A tryptophan on a strand of the endolytic peptidoglycan transglycosylase RlpA is the landmark of this site, which also takes in short helical stretches and charged loops. The binder is a nanobody, numbered sequentially along its chain. All structures here are computed, as is every verdict on whether a replacement strengthens, weakens or preserves binding.

Target: MLKLFTAIAAIAVASFNPSASSAGTMLASWYGPDFHGRTTANGETYNMYGLTAAHKTLPFGTKLRVCYKSCVDVRINDRGPFIGARELDLSYGAAQAVGLIDPGVASLSVTYLN

Starting nanobody: QVQLQESGGGLVQAGGSLRVSCAASGRTISKFNTAWFRQAPGKEREFLAAMLFTGKTYYGDSVRGRFTISRDYAKNSVDLQLDGLRPEDTAVYYCAATSRGGYYYLPEEYAYWGQGTQVTVSS

Each mutant is built on the baseline, the best design up to that point, and compared with it. Replacements are always in the nanobody.

## Mutant 1: Y103S

With Y103S in CDR3, the modelled interface deteriorates. The tyrosine rests against target V105, whereas serine only grazes it and target P103. New CDR2 contacts do not compensate, which suggests that the large side chain supplies useful packing.

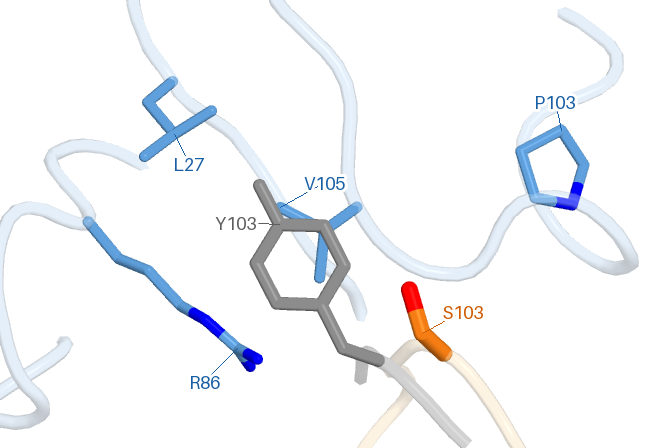
Y103S, with the old side chain in gray, the new one in orange, and target L27, R86, P103 and V105 in blue. The close-ups each come from a single predicted structure, whose polar contacts are dashed; the text goes by what most predictions agree on, which may be fewer bonds.

## Mutant 2: Y58R and G102W

Pairing Y58R in CDR2 with G102W in CDR3 makes the modelled interface deteriorate. The arginine turns a marginal contact with target D102 into a salt bridge, but the tryptophan, for all its bulk, only brushes the target. Neither replacement can be blamed separately.

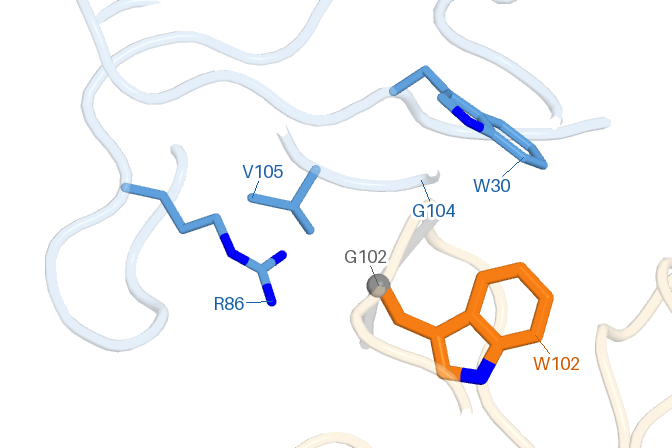
G102W with target W30, R86, G104 and V105.

## Mutant 3: R27Q and G101L

The modelled interface deteriorates sharply under R27Q in CDR1 and G101L in CDR3. In the baseline, R27 forms a salt bridge with target D34, and G101 makes a backbone hydrogen bond with target W30. The mutant cannot be placed reliably; lost charge, crowding or both could be responsible.

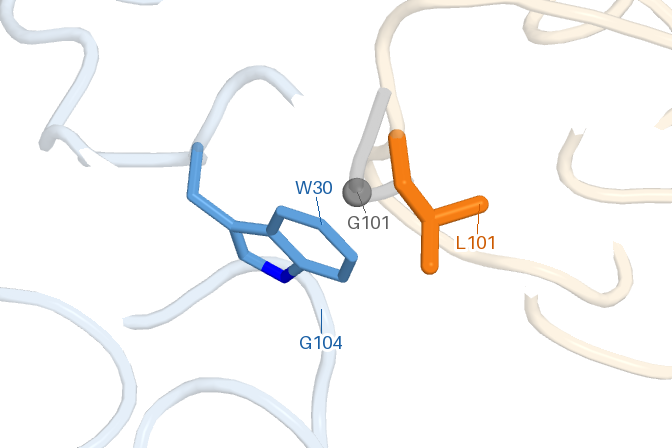
G101L with target W30 and G104.

## Mutant 4: G102D

G102D alone causes the modelled interface to deteriorate. Where glycine skims the target, aspartate gains a salt bridge with target R86, so the contacts do not explain the result. The loop may need glycine's backbone freedom.

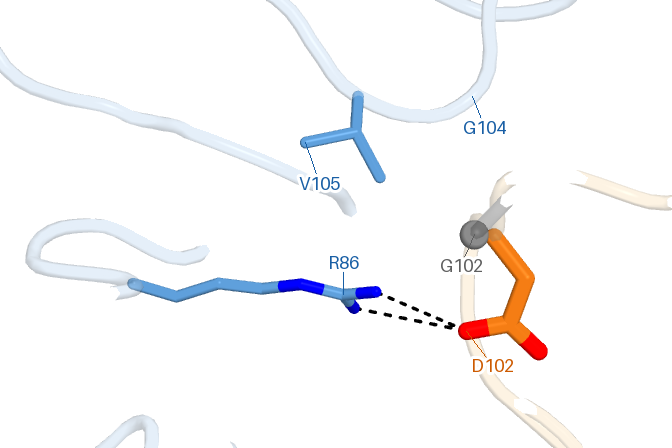
G102D with target R86, G104 and V105.

## Mutant 5: T54Y

T54Y in CDR2 leaves the modelled interface essentially unchanged. Threonine hardly reaches target I101, while tyrosine lies against it and hydrogen-bonds to target D102. The added contacts bring no clear benefit, and T54 stays.

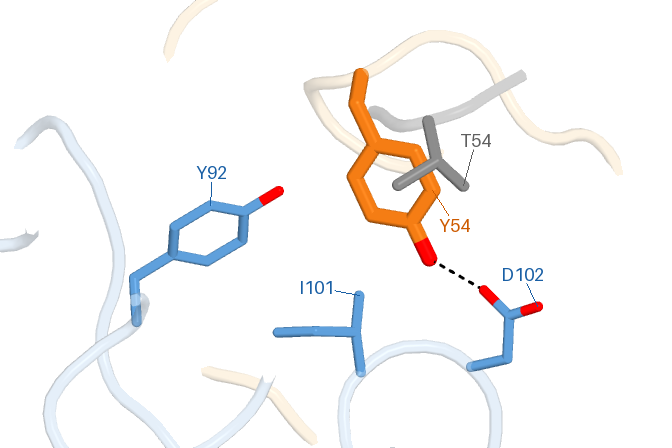
T54Y with target Y92, I101 and D102.

## Mutant 6: E109K

After E109K in CDR3, the modelled interface deteriorates severely. The glutamate forms a salt bridge with target R86, and with lysine no dependable binding arrangement emerges. Swapping attraction for repulsion is the likely cause.

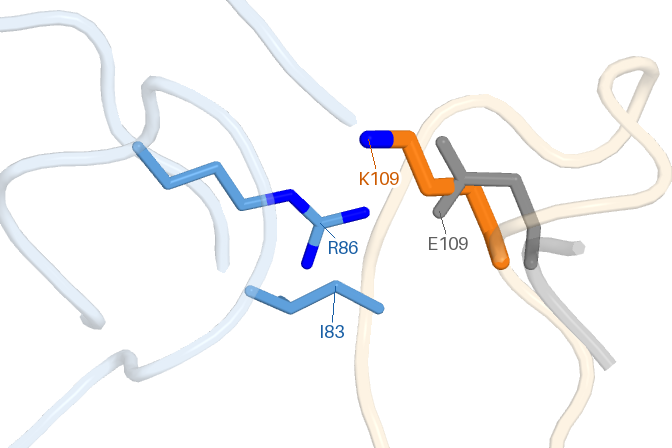
E109K with target I83 and R86.

## Mutant 7: R100Y

With R100Y in CDR3, the modelled interface improves. Tyrosine gives up the arginine's salt bridge with target D89, keeps the contact with target F35 and adds one with target Y31. Nearby, binder S99 now hydrogen-bonds to target D34. A ring seems to suit this aromatic patch better than a charge, and Y100 enters the baseline.

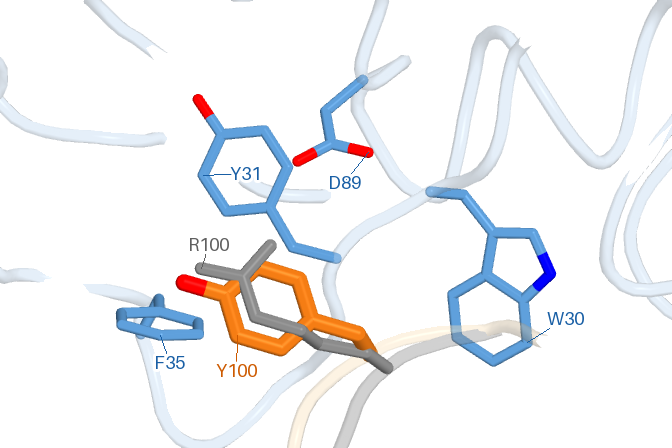
R100Y with target W30, Y31, F35 and D89.

## Mutant 8: K31L and E109D

K31L in CDR1 and E109D in CDR3 arrive together, and the modelled interface improves. Leucine keeps the lysine's contact with target D34 and extends to the nonpolar ring of target P33. The shorter acid preserves the salt bridge with target R86, and binder R27, Y58 and G101 gain hydrogen bonds. Both replacements are carried forward, their separate shares unknown.

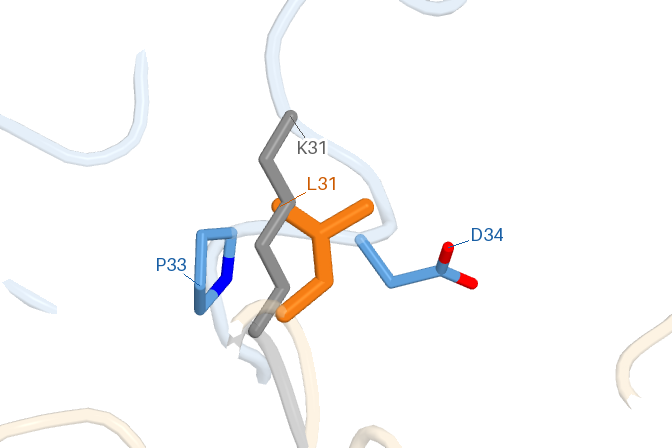
K31L with target P33 and D34.

## Mutant 9: F53L and D109R

Combining F53L in CDR2 with D109R makes the modelled interface deteriorate. Phenylalanine spans target W30, P33, M48 and Y92, while leucine holds only W30 and Y92. Arginine puts a positive charge beside target R86 in place of the salt bridge, and binder K56 and Y58 lose their bonds to target D102. Either replacement could account for the decline.

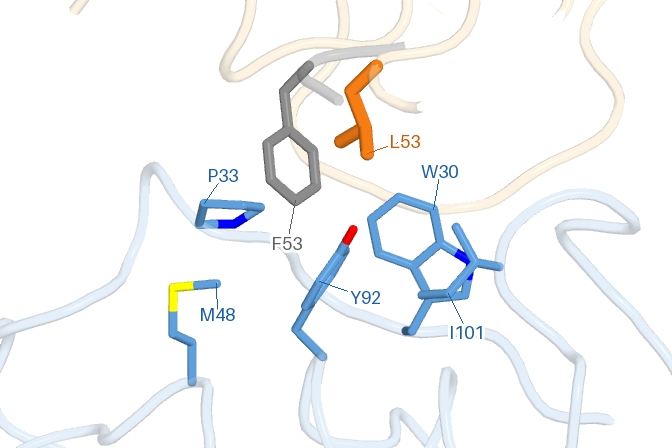
F53L with target W30, P33, M48, Y92 and I101.

## Mutant 10: T54D

The modelled interface holds about level with T54D. Threonine now leans on target Y92, and aspartate hydrogen-bonds to it instead, while the CDR3 backbone gains bonds to target S29. As with tyrosine, different contacts give a similar result, so T54 remains.

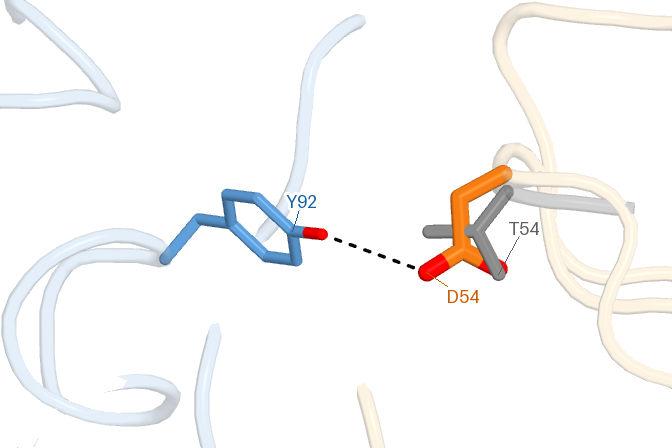
T54D with target Y92.

## Mutant 11: L52R and S99G

L52R in CDR2 together with S99G improves the modelled interface. Leucine scarcely meets the target, but the longer arginine lies against target W30 and hydrogen-bonds to the backbone of target I101. Glycine sheds the serine's contacts with target D34 and F35 yet keeps the backbone bond to target G32, and binder L31 gains a backbone bond with D34. The pair joins the baseline, with the credit undivided.

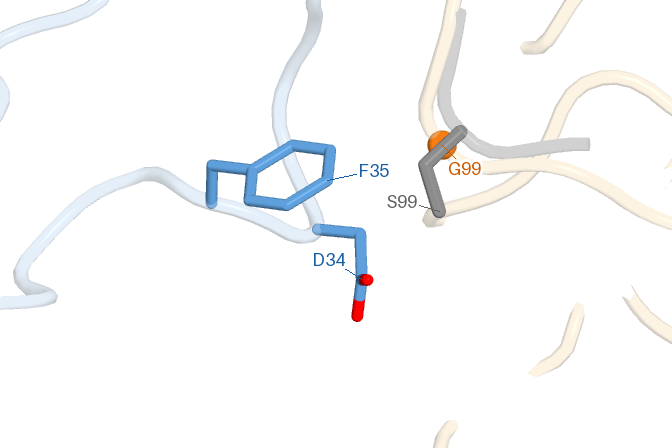
S99G with target D34 and F35.

## Mutant 12: F32I and T54V

Under F32I in CDR1 and T54V, the modelled interface deteriorates. Isoleucine still meets target D34, and valine, like threonine in this baseline, only skims target Y92. However, binder R27 loses its hydrogen bond to the D34 backbone and L31 its packing there. The phenylalanine may help shape CDR1, though it is not tested alone.

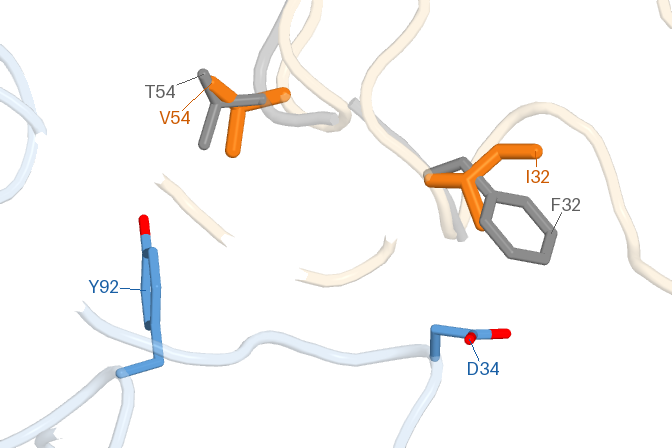
F32I and T54V with target D34 and Y92.

## Mutant 13: G99W

G99W makes the modelled interface deteriorate badly. Tryptophan keeps the backbone bond to target G32 and adds contact with target F35, but binder R27 and L31 lose their bonds to the backbone of target D34, and R52 leaves target W30. A position that accommodates serine or glycine appears too tight for this ring.

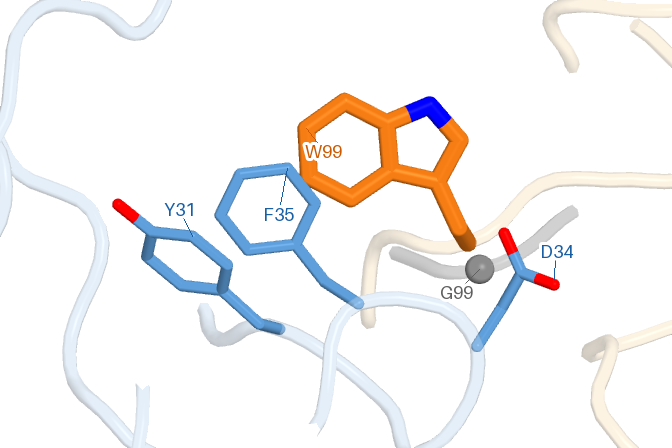
G99W with target Y31, D34 and F35.

## Mutant 14: D109V

With D109V, the modelled interface deteriorates markedly. The salt bridge to target R86 disappears, and valine finds no lasting contact. Since no positive charge is introduced, the acid itself appears to matter.

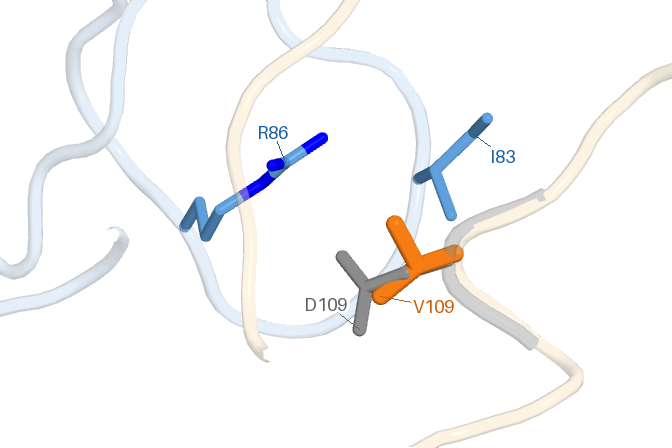
D109V with target I83 and R86.

## Mutant 15: G101Q

The modelled interface deteriorates steeply with G101Q. Glutamine retains the backbone bond with target W30 and adds side-chain contact with it, so lost contacts offer no explanation. Glycine may allow a backbone shape or a closeness of approach that larger residues cannot.

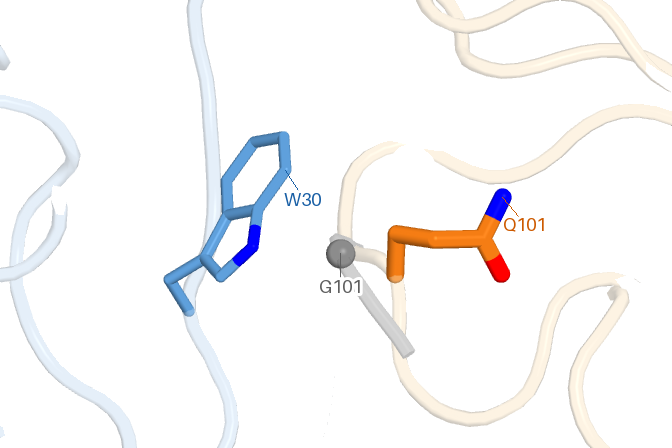
G101Q with target W30.

## Mutant 16: R52V and G101P

When R52V accompanies G101P, the modelled interface deteriorates drastically, and the nanobody's placement becomes uncertain. Valine lacks the arginine's reach toward target W30 and I101. Proline restricts the backbone and has no amide hydrogen, which could disrupt the glycine's pairing with W30. Their effects cannot be separated.

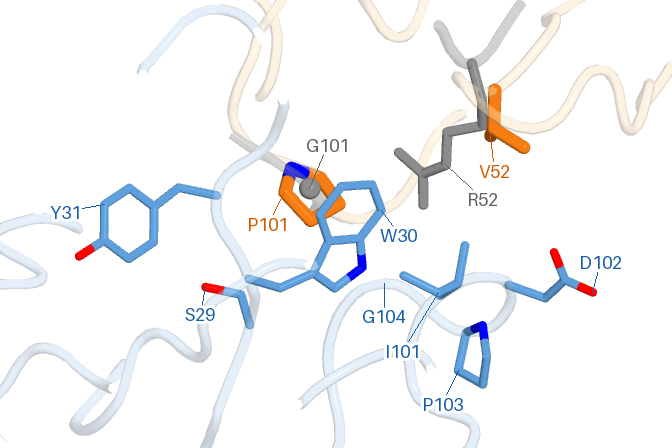
G101P and R52V with target S29, W30, Y31 and I101 to G104.

## Mutant 17: K56T and G102L

K56T in CDR2 plus G102L causes the modelled interface to deteriorate greatly. Threonine loses the lysine's salt bridge and packing with target D102, while leucine, like the glycine, only grazes the target. Binder L31, R52 and F53 also lose contacts, suggesting a wider shift that either replacement might cause.

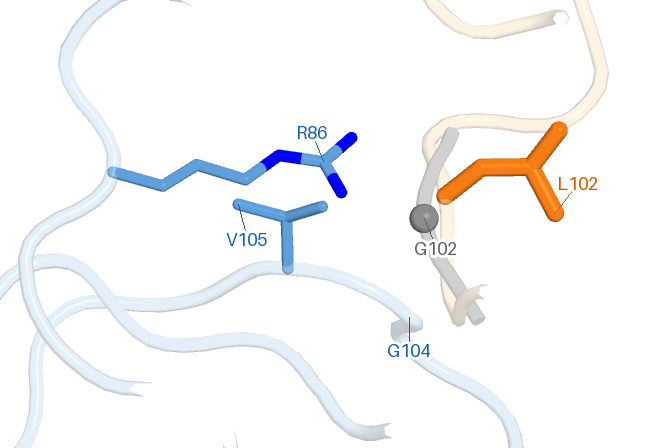
G102L with target R86, G104 and V105.

## Mutant 18: G99D and Y103L

With G99D and Y103L, the modelled interface deteriorates heavily. Aspartate keeps the backbone bond to target G32 and touches target F35, but sets its negative charge near target D34. Leucine retains the tyrosine's contact with target V105 and loses that with target R86. Repulsion and reduced packing may both contribute.

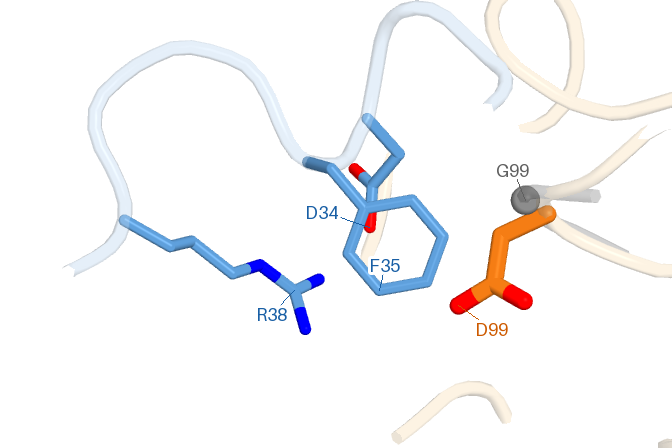
G99D with target D34, F35 and R38.

## What the target favors

The best design is mutant 11, carrying K31L, L52R, S99G, R100Y and E109D. Its modelled interface is greatly improved over the start and is predicted with confidence.

Final nanobody: QVQLQESGGGLVQAGGSLRVSCAASGRTISLFNTAWFRQAPGKEREFLAAMRFTGKTYYGDSVRGRFTISRDYAKNSVDLQLDGLRPEDTAVYYCAATGYGGYYYLPEDYAYWGQGTQVTVSS

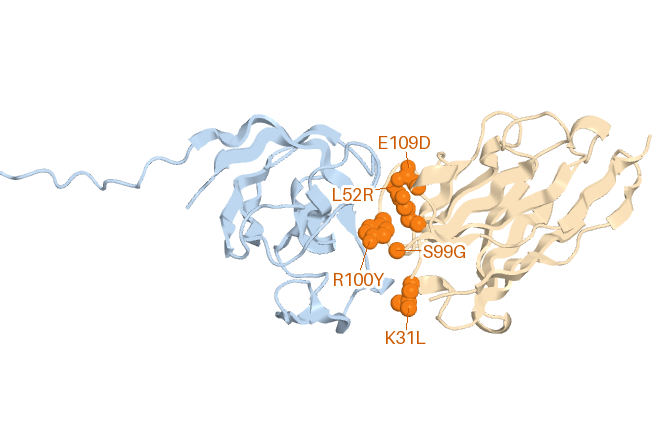
The final complex, with the target in pale blue, the nanobody in pale orange and the replaced side chains as orange spheres.

The predictions favor a CDR3 that pairs its backbone with target W30 and G32, using glycine at binder 101 and a small residue at 99. Beside these they favor tyrosine at binder 100 against target Y31 and F35, glycine at 102, tyrosine at 103 against target V105 and R86, and an acid at 109 facing R86.

Support for the other loops comes from paired replacements and is less certain. In CDR1, the preferred arrangement has binder R27, L31 and F32 around target P33 and D34. In CDR2, it has binder R52 and F53 against target W30, with K56 and Y58 engaging target D102. Binder position 54 tolerates tyrosine or aspartate without clear gain.

The predictions argue against bulk at binder 99, any of the tested substitutes for the glycines at 101 and 102, a small residue at 103, and loss of the negative charge at 109. An extra contact or salt bridge is not enough to expect tighter binding, especially when it costs one of the CDR3 glycines.